Nanobody designs against a GNAT family N-acetyltransferase

An arginine, the third of three in a row, sits on a strand of this GNAT family N-acetyltransferase and faces both a tyrosine and an aspartate of the starting nanobody. The site around it spans several strands, their adjoining loops and the target's C-terminal tail. All structures and binding changes here are computed predictions, with no measurement behind them.

Target sequence: MSEIKPVSLLERRRFALEDDGMIIGAAHFRDFEGATGIERIFFHTTVDEEYGGQGLASTMVKFALENTIASGAKIVAVCPYVKNYVAKHREYDQHLVQPTKAHLDILPRD

Starting nanobody: QVQLVESGGGLVQVGGSLRLSCVVSGSSFSLNYIGWYRQAPGKRREMVADILGDGDTDYAGSVKGRFTISRDNAKKTSYLQMNNVKPEDTGVYYCRLDGVTIYWGQGTQVTVSS

Modelled complex:
Amino acid sequence: MSEIKPVSLLERRRFALEDDGMIIGAAHFRDFEGATGIERIFFHTTVDEEYGGQGLASTMVKFALENTIASGAKIVAVCPYVKNYVAKHREYDQHLVQPTKAHLDILPRD
Amino acid sequence: QVQLVESGGGLVQVGGSLRLSCVVSGSSFSLNYIGWYRQAPGKRREMVADILGDGDTDYAGSVKGRFTISRDNAKKTSYLQMNNVKPEDTGVYYCRLDGVTIYWGQGTQVTVSS
Repeated sequence: MSEIKPVSLLERRRFALEDDGMIIGAAHFRDFEGATGIERIFFHTTVDEEYGGQGLASTMVKFALENTIASGAKIVAVCPYVKNYVAKHREYDQHLVQPTKAHLDILPRD
Repeated sequence: QVQLVESGGGLVQVGGSLRLSCVVSGSSFSLNYIGWYRQAPGKRREMVADILGDGDTDYAGSVKGRFTISRDNAKKTSYLQMNNVKPEDTGVYYCRLDGVTIYWGQGTQVTVSS
């Protein structure tokens, strides 16, 4: 194993953690076109449990949210991890949009 | 508990075809990401193909045009159709699901012979 780093995989609608070419975690999103711009819905977060205890999910989510803000989009926190993260990191408050039924309706389903 | 079971591996001649299957059980399948990875002896496990819950696909450059990933959500199954196989396609093929954590199958051996 070498250096673990967060990466943007925007065409695959996710931010990921990469370990030497292997994707070991991801924050999945869908973009919703709101009245004033793009609202990015983070609805699923995965990190390989073998990498647990290293703060990697936090690192990936921080990267994802900062990239989202830099792109001019708002954050819609649906998955439990991102909801908890933004509740603890109040610097994101001005970028948050509360989840609505319309947001939930565009998320993938089985 | 989540389980992924691959099948369809075996011996295949250069230029031949093989179809792998991965059946997922014990999970909400909603979302997501299902992928195929492979590991050749002495090499790292590498991505081969993946497919999102809405059907969007991606492929490693080395397999583009030769392999096709698909999914049947009703059967909770992913397929990897391998065409025009080459010796470098030899390895253990794993399916992967991004759920609460990353879930892996046990792997199925593909051996390409001349």

Numbering is sequential along each chain and follows no antibody scheme. At the start, the binder's CDR1 lies against target His28, Phe43 and the tail, while CDR2 brings aspartates to target Arg12, Arg13, Arg14 and Arg30. CDR3 runs along target His44 to Glu49, and the framework covers target Met22. Each design is made from, and compared with, the best so far, called the parent.

The first design carries D98V in CDR3, where binder Asp98 makes a backbone hydrogen bond with target His44 and rests against Thr46. In the D98V variant, predicted recognition of the target is far poorer. No reliable bound arrangement emerges, so the valine's contacts are unknown. A branched, nonpolar side chain may disturb the loop shape that presents the backbone to the target. Asp98 stays.

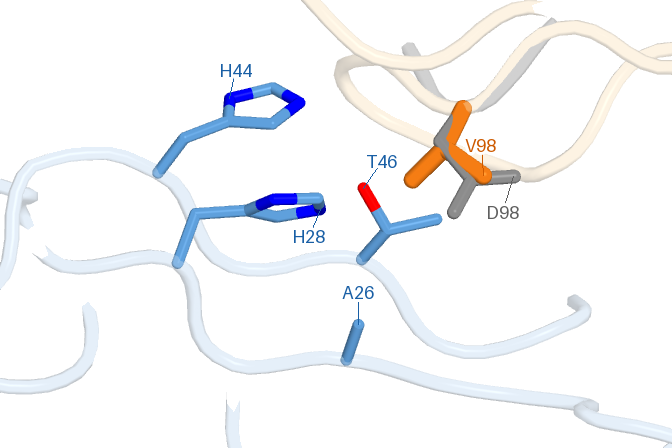
D98V overlaid on the parent's pose, with the old side chain gray, the new one orange, and target His28, His44 and Thr46 blue. Throughout, dashed lines are the polar contacts of just the one model drawn; the text counts only contacts that most of the models share.

L31Y, R96V and G99L come together. Binder Leu31 touches target Phe43, Arg96 hydrogen-bonds to the backbone of target Ile23, and Gly99 makes a backbone hydrogen bond with target Thr46. The modelled effect on the binder's hold is a large loosening, and the parent stands. The complex is too uncertain to read. Crowding at the glycine or loss of the arginine's bond could be responsible, but the replacements cannot be separated.

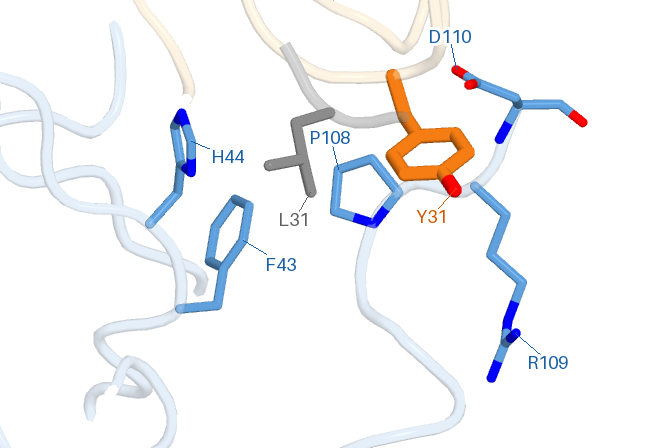
L31Y overlaid on the parent's pose, near target Phe43, His44 and Pro108 to Asp110.

L31D alone puts a carboxylate where the CDR1 leucine meets target Phe43. Seemingly, this variant's predicted affinity is higher than the parent's. Asp31 lies against target Pro108, and binder Ser30 gains a hydrogen bond to the backbone of target Arg109. A polar residue here may help the loop settle against the charged tail. This design becomes the parent.

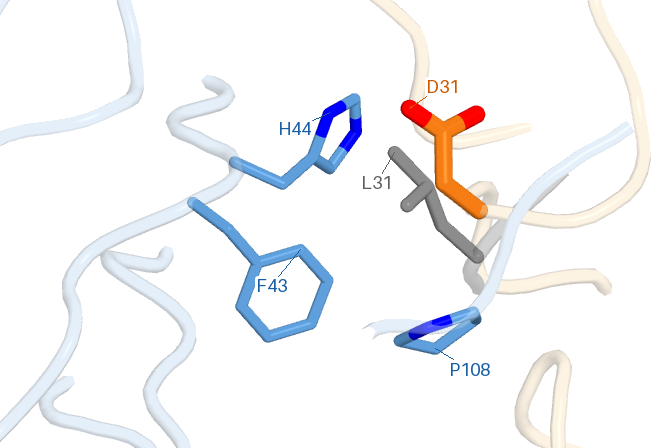
L31D with target Phe43, His44 and Pro108.

T57A trims a CDR2 threonine that only grazes target Arg12. The computed binding verdict is probably unfavorable, and the replacement is set aside. Ala57 has no lasting contact with the target, while binder Leu52 now reaches target Pro108. These small changes do not explain a loss.

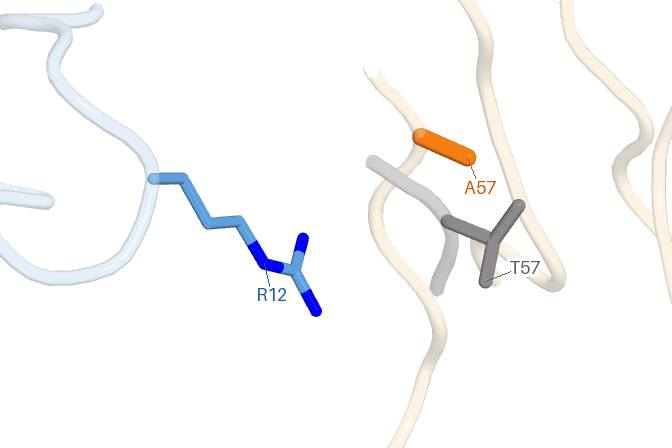
T57A beside target Arg12.

The next design pairs T57A, at the edge of target Arg12, with I34V, at a CDR1 position that has no regular target partner. In this variant, recognition is predicted to be poorer, so the parent is kept. Neither new residue engages the target. Binder Leu52 and Ile102 gain packing, but Phe29 and Ser30 lose their backbone hydrogen bonds to target Asp110. The smaller side chains may alter the nanobody's own packing and draw CDR1 off the tail.

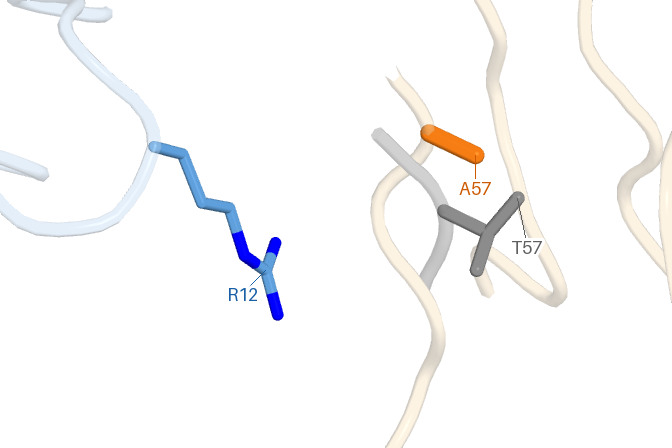
The T57A replacement of this pair, with target Arg12.

D56H changes a CDR2 aspartate that forms salt bridges with target Arg12 and Arg13. The expected hold on the target is far looser, and Asp56 stays. The variant cannot be placed on the target with confidence. Histidine is larger and mostly neutral, so it likely cannot stand in for a negative charge among these arginines.

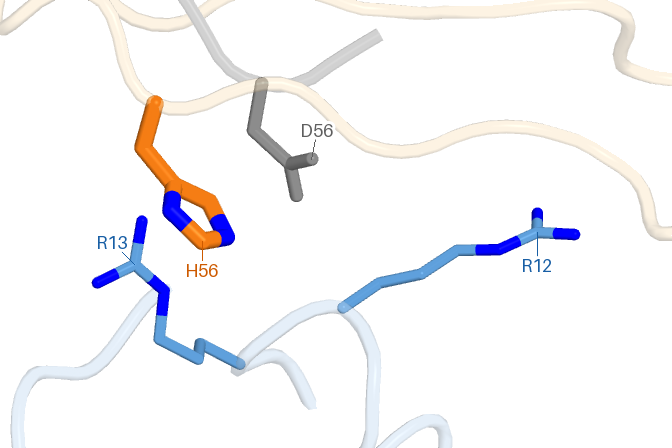
D56H with target Arg12 and Arg13.

S28I, D31L and L52I are combined. In the parent, binder Ser28 brushes target Asp110, Asp31 rests on target Pro108, and Leu52 skims target Arg12 and Arg13. Compared with the parent's, the variant's modelled affinity is higher. The nanobody shifts on the target: Ile52 takes over Pro108, Leu31 sits lightly by His44 and Asp110, and Ile28 has no stable partner. Binder Tyr33 gains a hydrogen bond to target Arg30 and packing against His44, while Phe29 and Ser30 give up bonds to the tail. The new seating may outweigh those losses, though no single replacement can be credited. All three go into the new parent.

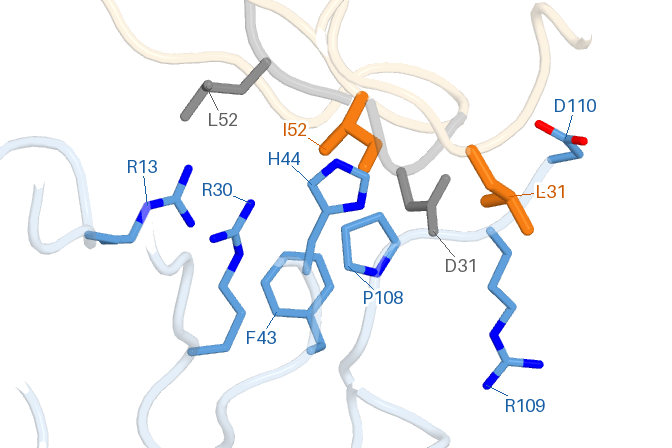
D31L and L52I among target Arg13, Arg30, Phe43, His44, Pro108 and Asp110.

I52D, V100S and T101P follow. Binder Ile52 contacts target Pro108, Val100 pairs backbone to backbone with target Val47, and Thr101 leans on target Glu49 and bonds to its backbone. For this set, the predicted binding verdict is strongly unfavorable, and none is kept. There is no dependable structure to inspect. Proline lacks both threonine's hydroxyl and a backbone NH, so it could disrupt CDR3 pairing, and aspartate may suit the ring of Pro108 less well than isoleucine does.

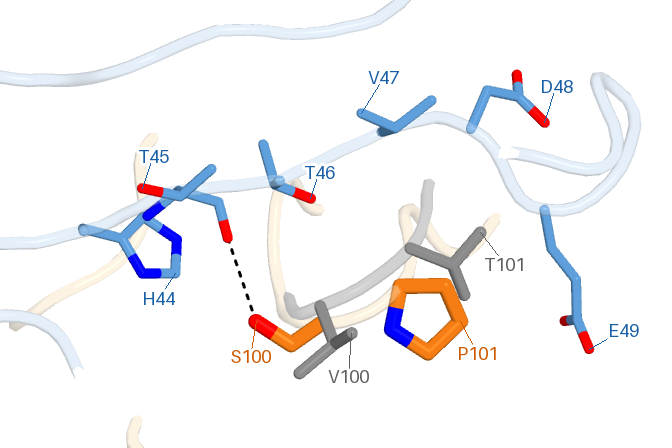
T101P and V100S overlaid on the parent's pose, along target His44 to Glu49.

Another design makes L31T, D98G and I102L. Binder Leu31 is marginally in contact with target His44 and Asp110, Asp98 engages target His44 and Thr46, and Ile102 nestles among target Ile24, Thr46 and Asp48. Computed recognition of the target is far poorer, leaving the parent in place. Thr31 and Gly98 make no persistent contact. Leu102 keeps Thr46 and pairs with the backbone of target Val47 and Glu49, the usual partners of the residues just before it. Binder Tyr33 also loses its bonds to target His28 and Arg30. This suggests that CDR3 slips along the strand, perhaps helped by glycine's flexibility.

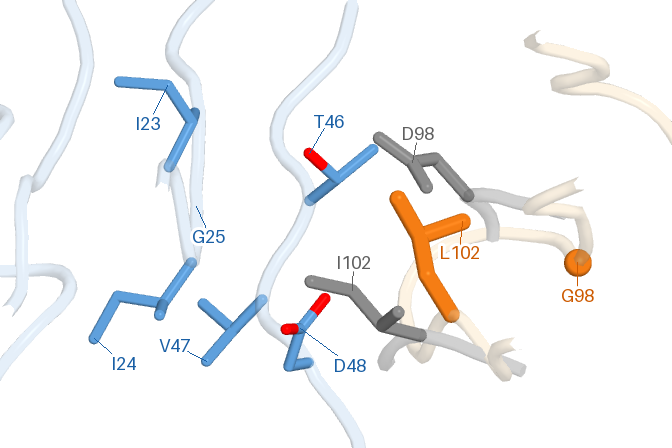
I102L and D98G with target Ile23 to Gly25 and Thr46 to Asp48.

S30G, G53Y and I102Y alter all three CDRs. Binder Ser30 hydrogen-bonds to target Asp110, Gly53 lies just within reach of the tail, and Ile102 contacts target Ile24, Thr46 and Asp48. The predicted effect is a much looser hold, and the design is dropped. Gly30 lets go of the target, but Tyr53 lies against Arg109 and Asp110, and Tyr102 adds a bond to the backbone of target Gly25. Meanwhile, binder Tyr33 loses its bond to target Arg30, and binder Asp54 its backbone pairing with target Arg109. The large rings may make their contacts by displacing better ones.

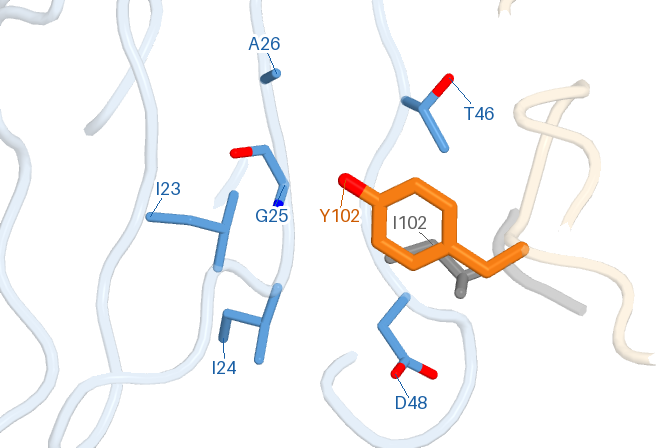
I102Y with target Ile24, Gly25, Thr46 and Asp48.

Y33N comes with G53E and Y59N. Binder Tyr33 hydrogen-bonds to target His28 and Arg30 and sets its ring against His28, Phe43 and His44. Binder Gly53 and Tyr59 only graze the tail and target Arg12, respectively. The variant's computed affinity comes out lower than the parent's, and it is not carried forward. In a shifted pose, Asn33 bonds to target Arg14 and Glu53 forms salt bridges with Arg14 and Arg30, while binder Arg44 and Arg45 lose their packing on target Asp20 and Met22. The added charge pairs apparently do not repay the loss of the ring and the earlier seating.

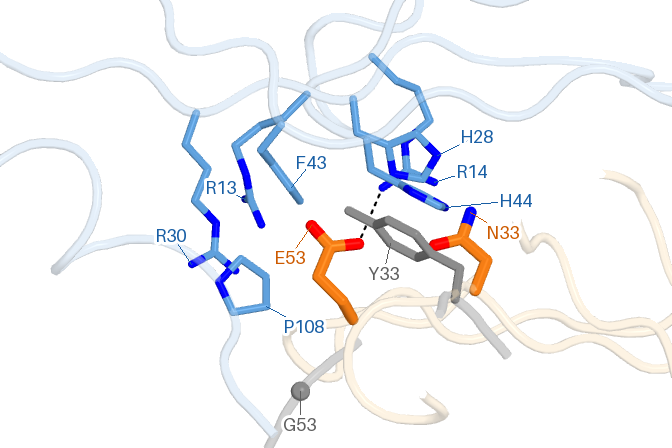
Y33N and G53E with target Arg14, His28, Arg30, Phe43, His44 and Pro108.

I52M and I102K exchange two binder isoleucines, the first on target Pro108 and the second among target Ile24, Thr46 and Asp48. Looking at the pair, the modelled binding verdict is heavily unfavorable, so both isoleucines remain. No trustworthy pose results. Long, flexible side chains may fit these surfaces less well than compact branched ones, even with Asp48 nearby to attract a lysine.

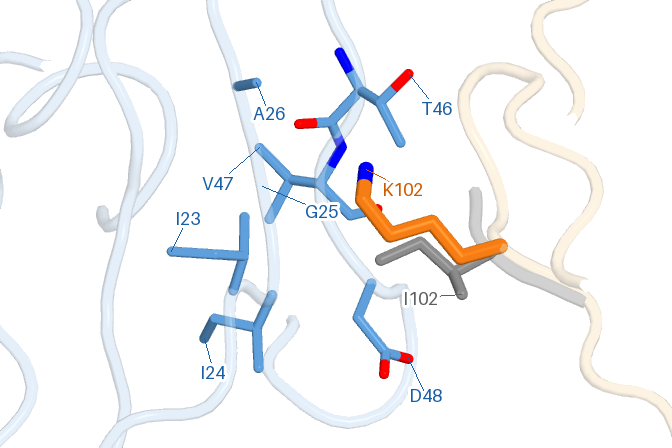
I102K overlaid on the parent's pose, near target Ile24, Thr46 and Asp48.

S30N is joined by D56I. Binder Ser30 bonds to target Asp110, and in this parent Asp56 forms salt bridges with target Arg13 and Arg30 and touches Pro108. In this variant, expected recognition is poorer, and the parent stands. Asn30 preserves the bond to Asp110. Ile56 retains only Pro108, and binder Tyr33 loses its bond to Arg30. The missing charge is the likelier cause, in agreement with D56H.

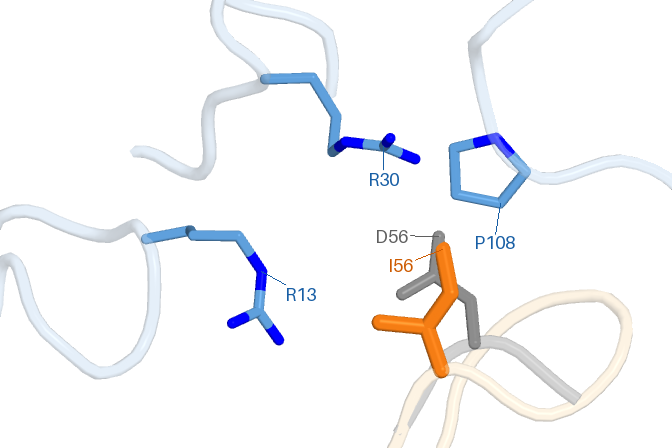
D56I with target Arg13, Arg30 and Pro108.

D58L changes a CDR2 aspartate that lies against target Arg12 and forms salt bridges with Arg13 and Arg14. The binder's computed hold becomes far looser, and Asp58 stays. The binding mode is left unresolved. Leucine resembles aspartate in shape but has no charge, which points to the carboxylate as what these arginines need.

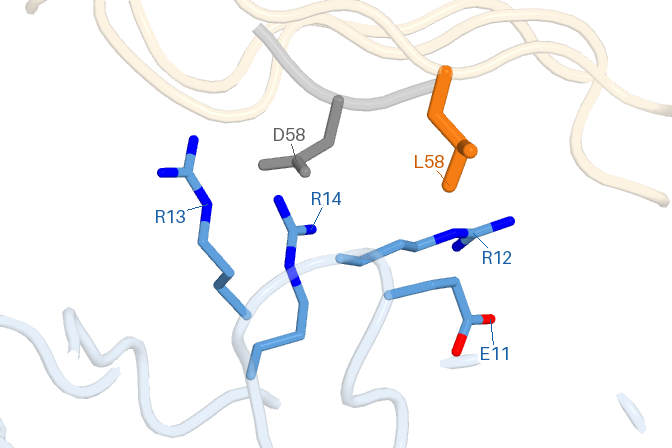
D58L with target Glu11 to Arg14.

L31D and T57A are now made together. Binder Leu31 has only glancing contact with target His44 and Asp110, and Thr57 makes a backbone hydrogen bond with target Arg13. Relative to the parent, predicted affinity is higher. Ala57 keeps the Arg13 bond, which needs no side chain. Asp31 gains a backbone hydrogen bond with Asp110, despite bringing like charges close, and binder Ser30 loses its own bond there. The earlier single replacements suggest that L31D drives the gain, but the pose has since changed and neither is isolated here. Both enter the new parent.

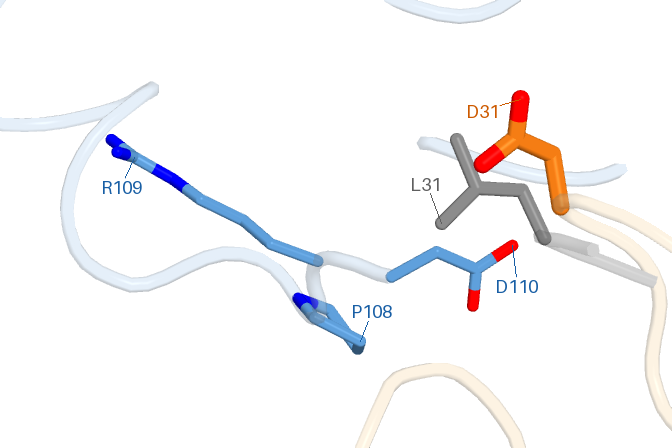
L31D with target Pro108, Arg109 and Asp110.

D58E, T101I and I102A come next. Binder Asp58 engages target Arg12 to Arg14, Thr101 bonds to the backbone of target Val47 and Glu49, and Ile102 touches target Ile24, Thr46 and Asp48. The predicted verdict on binding is strongly unfavorable, and the parent is retained. Glu58 keeps the salt bridge to Arg13 but not to Arg14. Ile101 touches Glu49 without hydrogen bonding, and Ala102 pairs with the Val47 backbone but leaves Ile24 and Thr46. These losses together probably exceed the value of a new salt bridge between binder Arg96 and target Asp48.

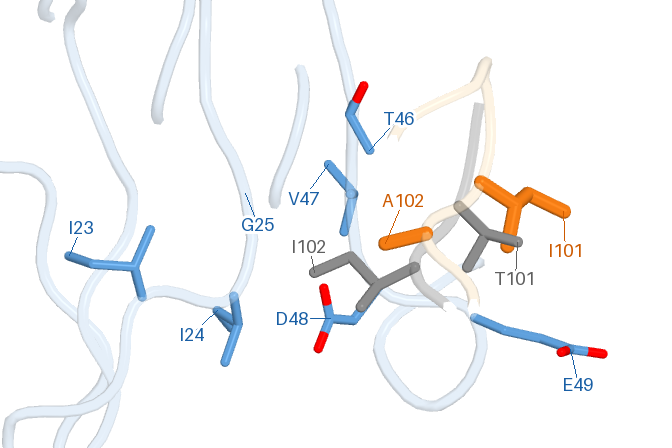
I102A and T101I with target Ile24 and Thr46 to Glu49.

I34V, I52D and T101P are combined. Binder Ile34 has no settled target contact, Ile52 rests on target Pro108, and Thr101 bonds to the backbone of target Val47 and Glu49. Modelled recognition of the target is far poorer, and the parent is unchanged. The variant finds no convincing placement. I52D and T101P also appeared together in an earlier large loss, which casts suspicion on one or both without distinguishing them.

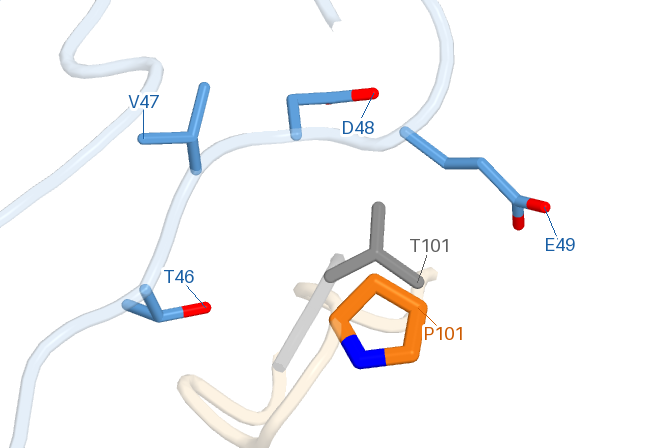
T101P overlaid on the parent's pose, along target Thr46 to Glu49.

The best design overall carries S28I, L31D, L52I and T57A. It is predicted to bind far better than the starting nanobody, and its interface is modelled with confidence.

Final sequence: QVQLVESGGGLVQVGGSLRLSCVVSGSIFSDNYIGWYRQAPGKRREMVADIIGDGDADYAGSVKGRFTISRDNAKKTSYLQMNNVKPEDTGVYYCRLDGVTIYWGQGTQVTVSS

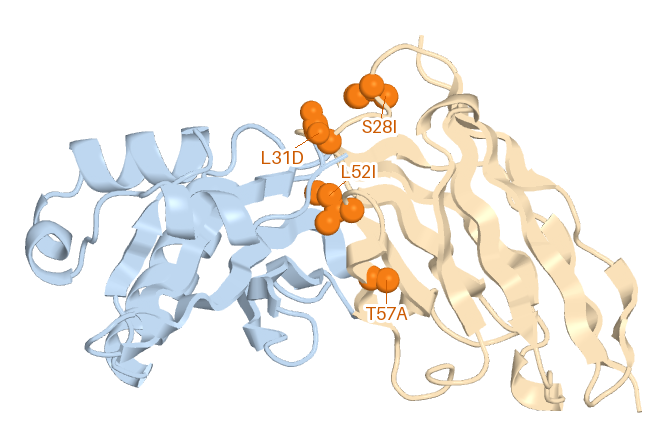
The whole final complex, with the target pale blue, the binder pale orange and the side chains that differ from the start as orange spheres.

The predictions favor, first, an acidic CDR2 facing the target's arginines. Binder Asp56 pairs with target Arg13 and Arg30, Asp58 with Arg13 and Arg14, and Asp50, never varied, with Arg14. Beside these, they favor a tyrosine at binder position 33, whose ring covers target His28, Phe43 and His44 and whose hydroxyl can reach His28 and Arg30. Toward the tail, they favor aspartate at binder position 31 and a compact hydrophobe such as isoleucine at 52, against target Pro108. The value of binder Ile28 and Ala57 is unproven.

In CDR3, the predictions favor keeping Asp98, Gly99, Val100 and Thr101 hydrogen-bonded along target His44 to Glu49, with Ile102 fitted among target Ile24, Thr46 and Asp48, though only Asp98 is tested alone. They argue against removing the charge at binder position 56 or 58 and against valine at 98. With less certainty, because these replacements come in groups, they also argue against bulky residues at Gly53 or Gly99, loss of the hydroxyl at 101, and a charged, much larger or much smaller side chain at 102. A new contact seems to be worth little here when it unseats the existing salt bridges and backbone pairing.